The target is a helix-hairpin-helix domain-containing protein from Paraglaciecola: MMNKYTVAFLFSLSSLLFLPSFLHAAPVKNEASQVKTVKVNINTAHLEELILLPGIGAKKAQSIIEYRTKNGKFKSLNELTEVKGIGSKMLQKLEGRIKLN

The starting design is a 75-residue minibinder: SIIEIARLIIAGSPDDAGEVLEEIEKVAEEDGMSRKELRDFLETLLKNLEKDDFPDDPLNRSMMALIRKILRLLQ

Modelled complex:
């Protein structure tokens, strides 16, 4: 997240004419691509973030949250296979999309 | 962000699909997301929910019904 007040203050006079073009080029690209490259932290993510993972709907996402609530934070990605409905094939789909920290 | 859109889907009801779509469109506009990108995201989310549908999961079913109605409104 960026500090909106600092950016606005520094560019108040000239930036009104050019800032929209600069920001327009940067922020609108590849929102869908960013979703695919941003890893989900399985130890902190809420339901709305977990359901974005391939093959993870409401039930599996709830089971992930329930597991870590009862057993403490996941210590490895392989520990995900202890969650009901998440096996080795599912874990392979999730690799590259999840992190612990 | 798409996380905010997912939150609106989780919190919403199929009976309020028009109102939920209005809120989702505000979020999509703020994120610079096109109507096509929004439709593609919702279709992907629906497929994930369909693959994880259990008979006793009313939230999953509510979300799927809501998304289906929203997709019809986006046509």
């Amino acid at each position: 997240m960026m500090n909106k007040y600092t950016v606005a203050f520094l560019f108040s006079l000239s930036s009104l004419l050019f800032l929209p073009s600069f920001l327009h080029a940067a922020p609108v690209k590849n929102e869908a691509s960013q979703v695919k490259t941003v890893k989900v932290n399985i130890n902190t993510a809420h339901l709305e973030e977990l359901i974005l993972l391939p093959g993870i709907g409401a039930k599996k996402a709830q089971s992930i949250i329930e597991y870590r609530t009862k057993n403490g934070k996941f210590k490895s990605l392989n520990e995900l296979t202890e969650v009901k409905g998440i096996g080795s094939k599912m874990l392979q789909k999730l690799e590259g999309r999840i992190k612990l920290n | 962000s798409i996380i905010e859109i997912a939150r609106l889907i989780i919190a919403g009801s199929p009976d309020d699909a028009g109102e939920v779509l209005e809120e989702i469109e505000k979020v999509a506009e703020e994120d610079g997301m096109s109507r096509k990108e929004l439709r593609d995201f919702l279709e992907t989310l629906l497929k994930n929910l369909e693959k994880d549908d259990f008979p006793d999961d009313p939230l999953n079913r509510s979300m799927m019904a809501l998304i289906r109605k929203i997709l019809r409104l986006l046509q």

The site runs from a target helix bearing Leu47, Glu48, Glu49, Ile51 and Leu52, through a loop containing Pro54, Gly55 and Gly57, into a helix bearing Ala58, Lys59 and Lys60. The binder's helix 1 faces the first, acidic and hydrophobic stretch, while helix 3 reaches across the target loop. The binder's following loop and helix 4 meet the basic end. All structures and binding effects described here are predicted by computer, and none has been measured.

## Round 1: I2P

Problem: What does proline do near the beginning of the binder's helix 1, in I2P?

Solution: The predicted effect is neutral, and the starting sequence remains the working design. Binder Ile2 rests against target Val35 and Leu52, whereas proline only grazes Leu52. That packing appears dispensable, and the first turn of a helix often tolerates proline.

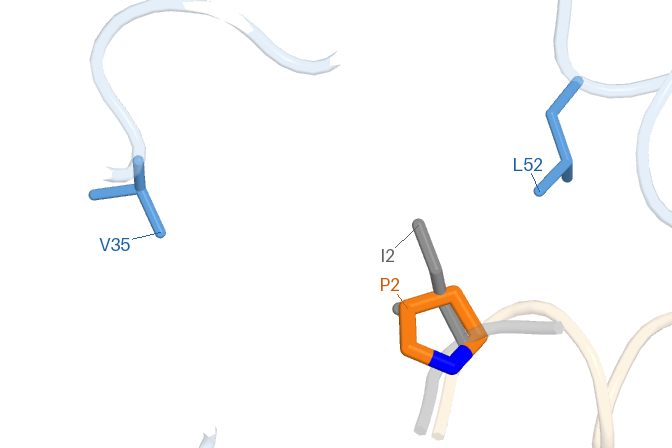
I2P is shown near target Val35 and Leu52, with the old side chain gray, the new one orange and target residues blue. Each close-up shows one of several predicted models, with close polar atoms joined by dashes; the description keeps to bonds found in a majority of the models.

## Round 2: I2P and K51E

Problem: What if I2P comes with K51E, a charge reversal in helix 3?

Solution: The predicted effect is positive, and both substitutions enter the working design. Binder Pro2 makes no lasting contact, but binder Glu51 forms a salt bridge with target Lys93, where the old lysine had no steady partner. Since I2P alone is neutral, the complementary charge probably supplies the gain.

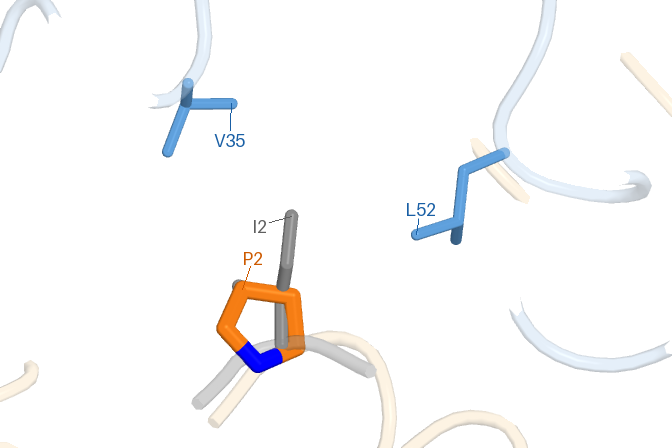
I2P is shown with target Val35 and Leu52.

## Round 3: F54W and D57T

Problem: How does the binder's loop take F54W and D57T?

Solution: The predicted effect is strongly negative, so neither is kept. Binder Phe54 lies against target Lys59 and Lys60, and binder Asp57 against Lys59. The variant cannot be placed reliably. A bulkier ring or the loss of negative charge beside the lysines could be responsible.

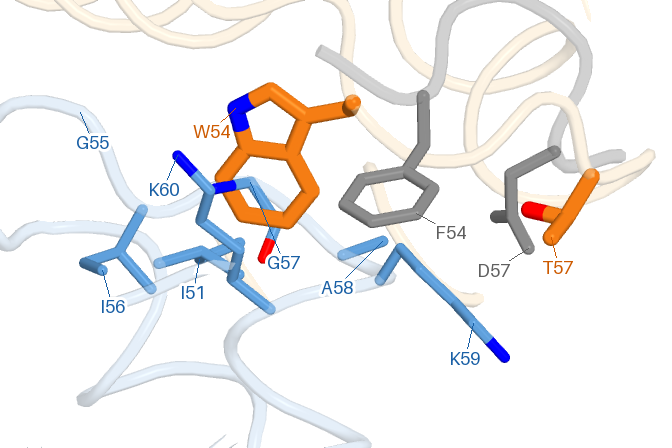
F54W and D57T are overlaid on the earlier pose, near target Lys59 and Lys60.

## Round 4: R7H and D52Y

Problem: What follows when R7H and D52Y put rings in place of charges in helices 1 and 3?

Solution: The pair is dropped, with a strongly negative predicted effect. Binder Arg7 normally forms a salt bridge with target Glu48, while binder Asp52 hydrogen-bonds to the backbone of target Gly57, Lys59 and Lys60. No dependable pose emerges, perhaps because histidine is mostly uncharged or because tyrosine cannot mimic a compact carboxylate.

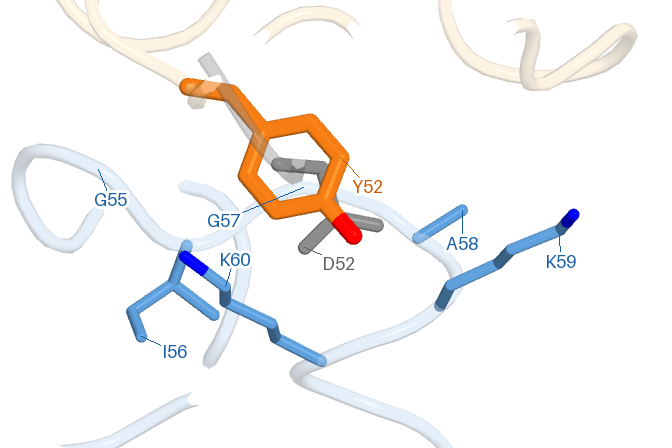
D52Y is shown beside target Gly55 through Lys60.

## Round 5: R7E and F54I

Problem: How does the design respond to R7E in helix 1 with F54I in the loop?

Solution: The predicted effect is large and negative, and the working design stands. Binder Glu7 puts a like charge beside target Glu48 instead of a salt bridge. Binder Ile54 still meets target Lys59 but loses Lys60. Repulsion and reduced packing may both contribute.

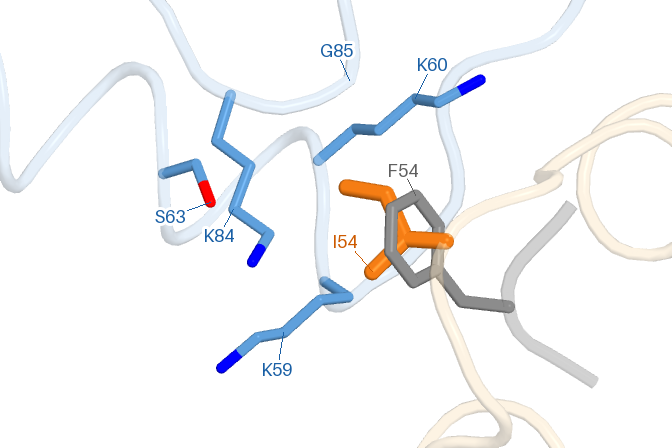
F54I is shown near target Lys59 and Lys60, with the old binder overlaid on the new pose.

## Round 6: A6Q

Problem: What comes of A6Q, a longer, polar side chain in helix 1?

Solution: This substitution has a strongly negative predicted effect and is discarded. Binder Ala6 sits against target Glu48, and with glutamine the model finds no convincing arrangement. There may be room for little more than a methyl group here.

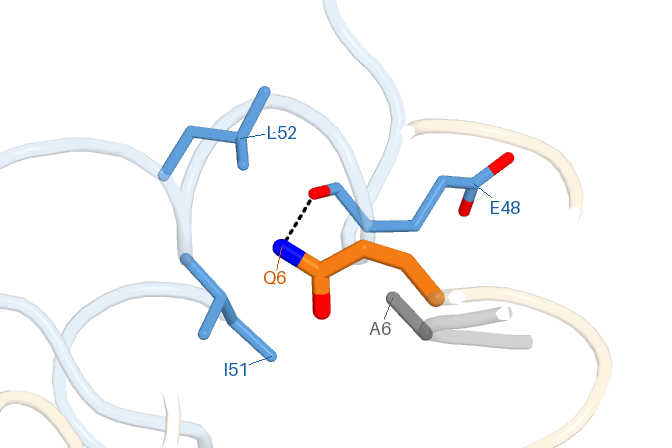
A6Q is shown with target Glu48, Ile51 and Leu52.

## Round 7: I3H and R7L

Problem: What happens when helix 1 receives I3H and R7L?

Solution: The predicted effect is sharply negative, and neither carries forward. Binder His3 retains contact with target Glu48 and Glu49. Binder Leu7 also touches Glu48 but cannot form the salt bridge, a plausible cause of the decline. Farther away, binder Asn60 loses its packing against target Ala58.

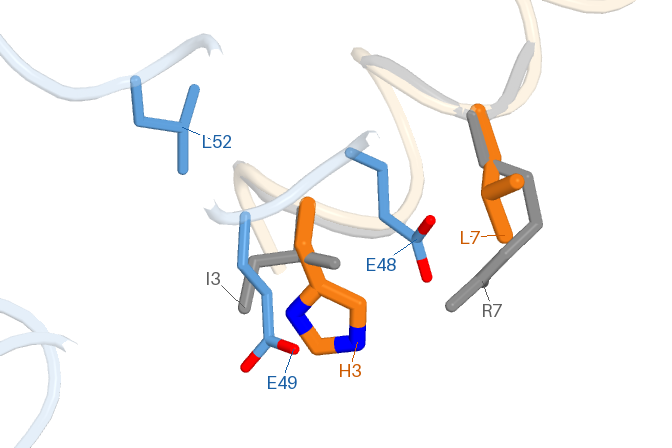
I3H and R7L are shown near target Glu48, Glu49 and Leu52, with the old binder overlaid on the new pose.

## Round 8: I3T and L49A

Problem: What does shrinking side chains in helices 1 and 3 with I3T and L49A do?

Solution: Both join the working design, because the predicted effect is positive. Binder Ile3 packed against target Glu48 and Glu49, and binder Leu49 against target Gly57. Their replacements only brush those residues, with Thr3 also grazing target Leu52. These lighter contacts do not explain the gain.

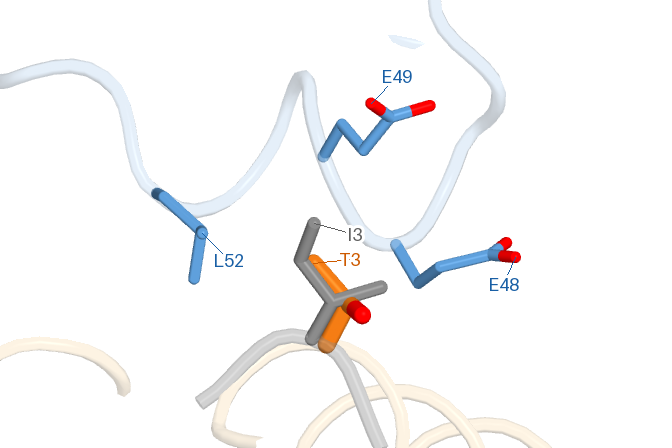
I3T is shown with target Glu48, Glu49 and Leu52.

## Round 9: N60I

Problem: How does N60I, an amide exchanged for a hydrocarbon in helix 4, fare?

Solution: Its predicted effect is strongly negative, so asparagine stays. Binder Asn60 touches target Ala58 and hydrogen-bonds to its backbone. Isoleucine's side chain cannot make that bond, which may be why the variant has no reliable placement.

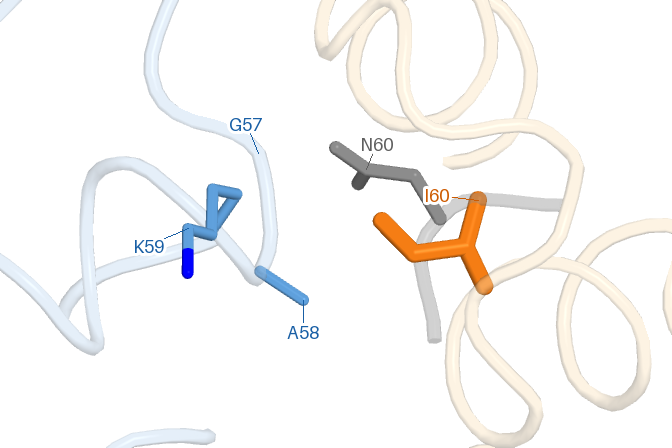
N60I is shown with target Gly57, Ala58 and Lys59.

## Round 10: D57E and N60I

Problem: What if N60I is accompanied by D57E, a longer acid in the loop?

Solution: Again the predicted effect is strongly negative, and the pair is rejected. The pose is too uncertain to show whether binder Glu57 keeps aspartate's contact with target Lys59. N60I alone does comparable harm, so little can be learned about D57E.

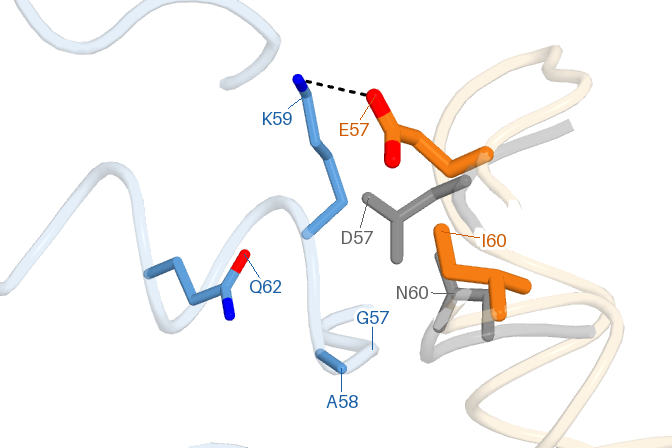
N60I and D57E are shown near target Ala58, Lys59 and Gln62.

## Round 11: I10G and F54G

Problem: What results from removing side chains in helix 1 and the loop with I10G and F54G?

Solution: A large negative effect is predicted, and both are set aside. Binder position 10 loses target Leu47, Glu48 and Ile51, position 54 loses target Lys59 and Lys60, and binder Arg7 loses its salt bridge. New bridges from binder Asp52 and Asp53 to those lysines apparently cannot compensate.

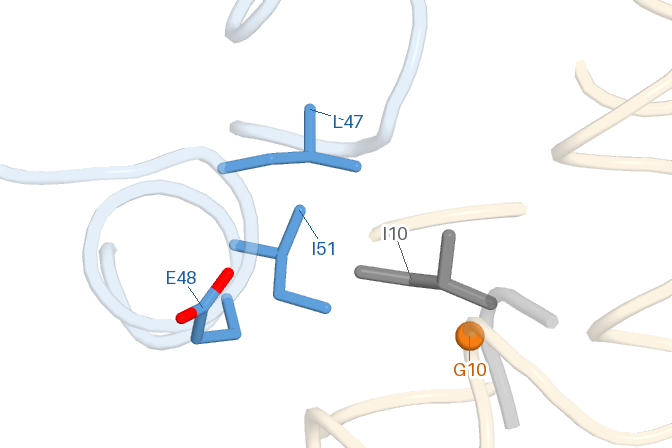
I10G is shown with target Leu47, Glu48 and Ile51.

## Round 12: D53Y and N60R

Problem: How do two larger residues, D53Y in the loop and N60R in helix 4, perform?

Solution: The predicted effect is heavily negative, leaving the working design unchanged. Neither new residue holds a steady contact. Binder Asp53 only grazed target Lys60, so the lost bond from binder Asn60 to target Ala58 seems the likelier cause. Binder Phe54 also leaves Lys60, although binder Asp52 gains a salt bridge to it.

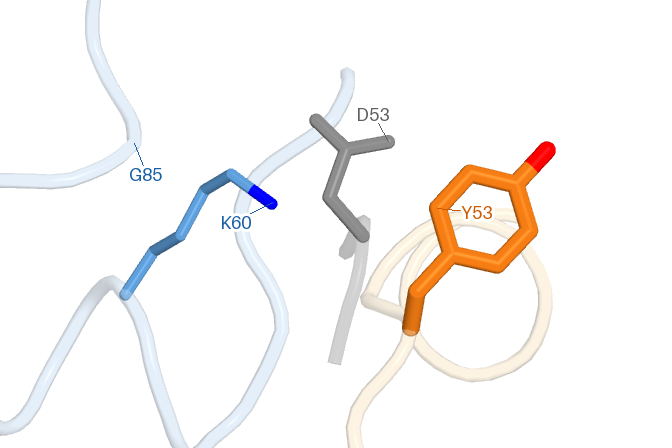
D53Y is shown with target Lys60 and Gly85.

## Round 13: D53G

Problem: What does D53G do in the binder's loop?

Solution: The predicted effect is positive, and the working design takes it up. A faint contact with target Lys60 disappears and none replaces it, so contacts offer no explanation. Glycine may let the loop adopt a more comfortable backbone shape.

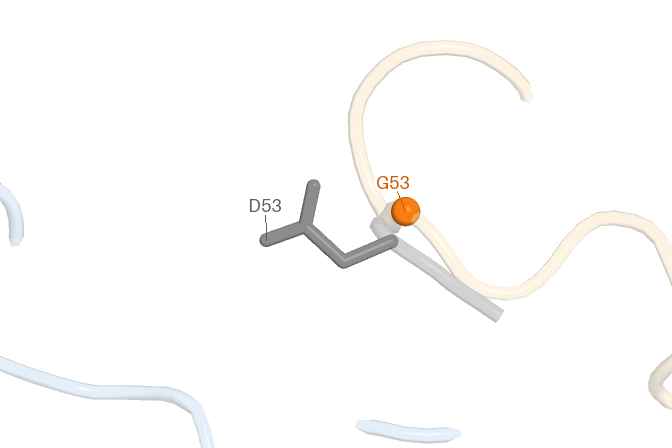
D53G is shown with the old binder overlaid on the new pose and no target residue near enough to draw.

## Round 14: N60Y

Problem: What about N60Y, which gives helix 4 an aromatic ring with a hydroxyl?

Solution: Tyrosine is turned down for a strongly negative predicted effect. No trustworthy pose remains. Although tyrosine can form hydrogen bonds, it is probably too long to meet the backbone of target Ala58 as binder Asn60 does.

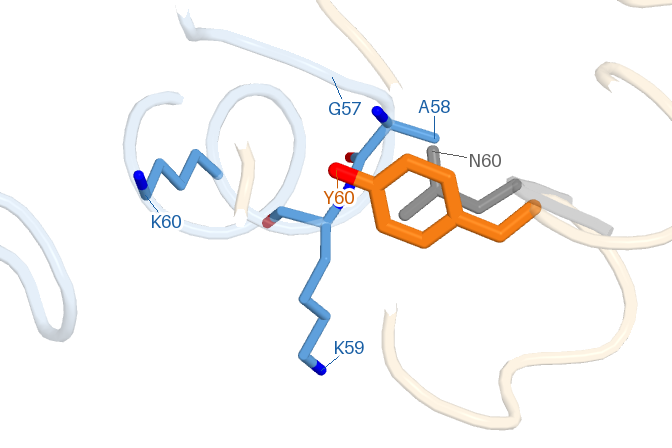
N60Y is overlaid on the earlier pose, near target Gly57 through Lys60.

## Round 15: D57H

Problem: How does exchanging a loop acid for histidine, D57H, play out?

Solution: The prediction hardly moves, and aspartate stays. Binder His57 keeps the contact with target Lys59 and adds a hydrogen bond to target Gln62, while binder Met63 gains packing against target Ile51. Extra contacts need not improve predicted binding.

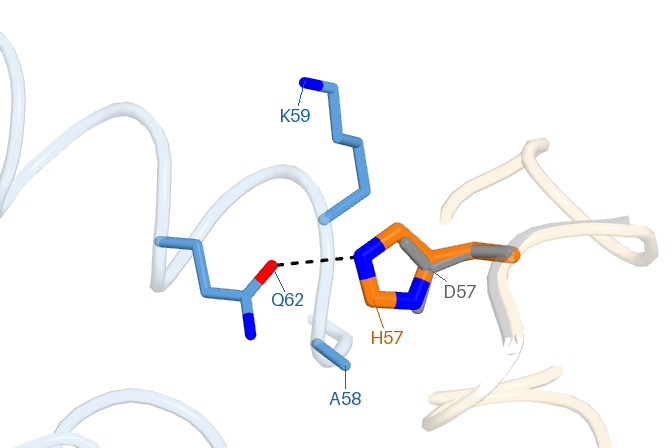
D57H is shown with target Ala58, Lys59 and Gln62.

## Round 16: T44N and N48D

Problem: What do T44N and N48D, one turn apart in helix 3, bring?

Solution: Their predicted effect is strongly negative, and neither is adopted. Binder position 44 has no steady contact either way. Binder Asn48 hydrogen-bonds to the backbone of target Ile51, Leu53 and Gly55, but aspartate keeps only the Gly55 bond. It lacks the amide hydrogens that backbone carbonyls accept, which likely explains the loss.

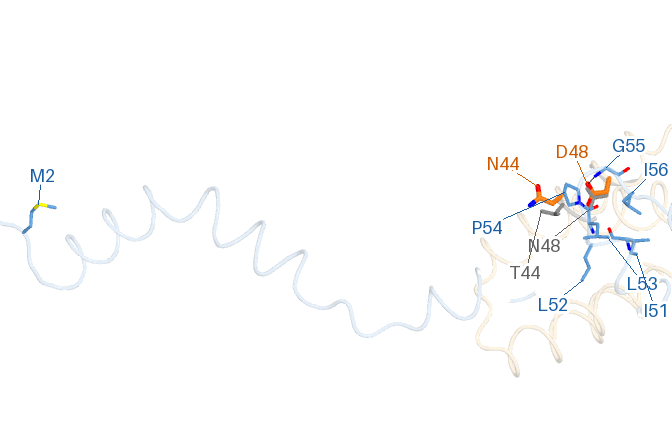
N48D and T44N are shown near target Ile51 through Ile56.

## Round 17: A6K and E51Q

Problem: What happens when A6K in helix 1 and E51Q in helix 3 make the binder less acidic?

Solution: The predicted effect is steeply negative, so both are dropped. The variant's placement is uncertain. Binder Glu51 by now only skims target Gly55, Lys60 and Lys93. As with A6Q, crowding at binder position 6 is the stronger suspect, even though lysine's charge complements target Glu48.

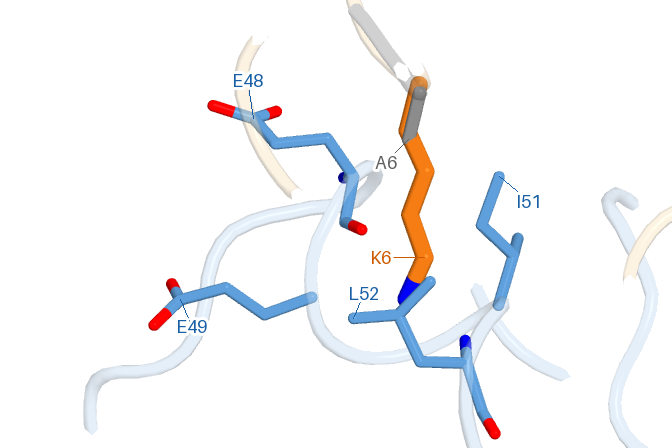
A6K is overlaid on the earlier pose, near target Glu48, Glu49, Ile51 and Leu52.

## Round 18: L59Y and N60S

Problem: How does helix 4 respond to L59Y with N60S?

Solution: The working design stays, as the predicted effect is strongly negative. Binder Tyr59 preserves leucine's packing against target Ala58, but binder Ser60 loses the backbone bond there and merely brushes target Lys59. Serine may be too short, and new polar contacts from binder Asn48 and Asp52 do not appear to make up for it.

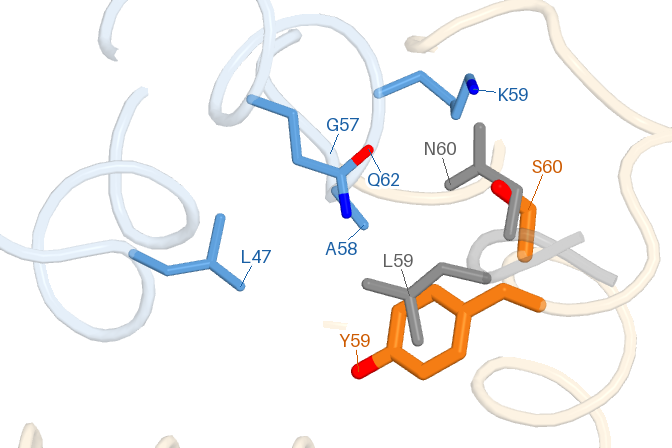
L59Y and N60S are shown near target Ala58, Lys59 and Gln62.

## Round 19: L59I

Problem: What does moving a side-chain branch in helix 4, L59I, change?

Solution: The predicted effect is about neutral, and leucine is retained. Either residue rests against target Ala58, suggesting some freedom of shape. Binder Met63 again picks up target Ile51 without a clear benefit.

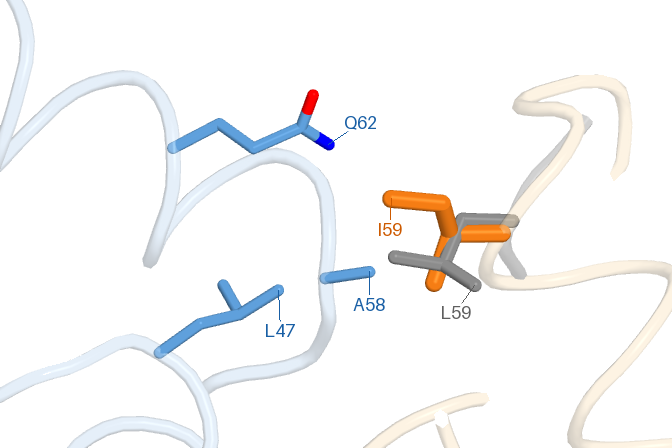
L59I is shown with target Leu47, Ala58 and Gln62.

## What the predictions favor

The best design carries I2P, I3T, L49A, K51E and D53G: SPTEIARLIIAGSPDDAGEVLEEIEKVAEEDGMSRKELRDFLETLLKNAEEDGFPDDPLNRSMMALIRKILRLLQ

It is predicted to be far better than the start, and its interface is modelled with confidence.

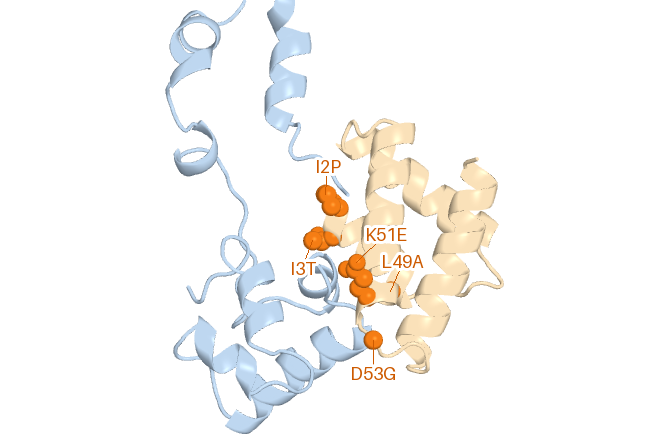
The final complex is shown with the target pale blue, the binder pale orange and side chains that differ from the start as orange spheres.

The predictions favor compact polar side chains that bond to the target's backbone: binder Asn48 at target Ile51, Leu53 and Gly55, binder Asp52 at target Gly57, Lys59 and Lys60, and binder Asn60 at target Ala58. Facing target Glu48, they favor a small residue at binder position 6 and a positive one at 7. Binder Ile10, Phe41 and Leu45 cover the hydrophobic patch, and binder Phe54 lies along the target's lysines. Among these, only Ala6 and Asn60 are tested singly, and Phe41 and Leu45 are never varied.

Binder positions 2, 3, 49, 51, 53, 57 and 59 allow some change. The predictions argue against enlarging binder Ala6 or replacing Asn60 and, less certainly, against removing the charge of Arg7, the amide of Asn48, the carboxylate of Asp52 or the bulk of Ile10 and Phe54.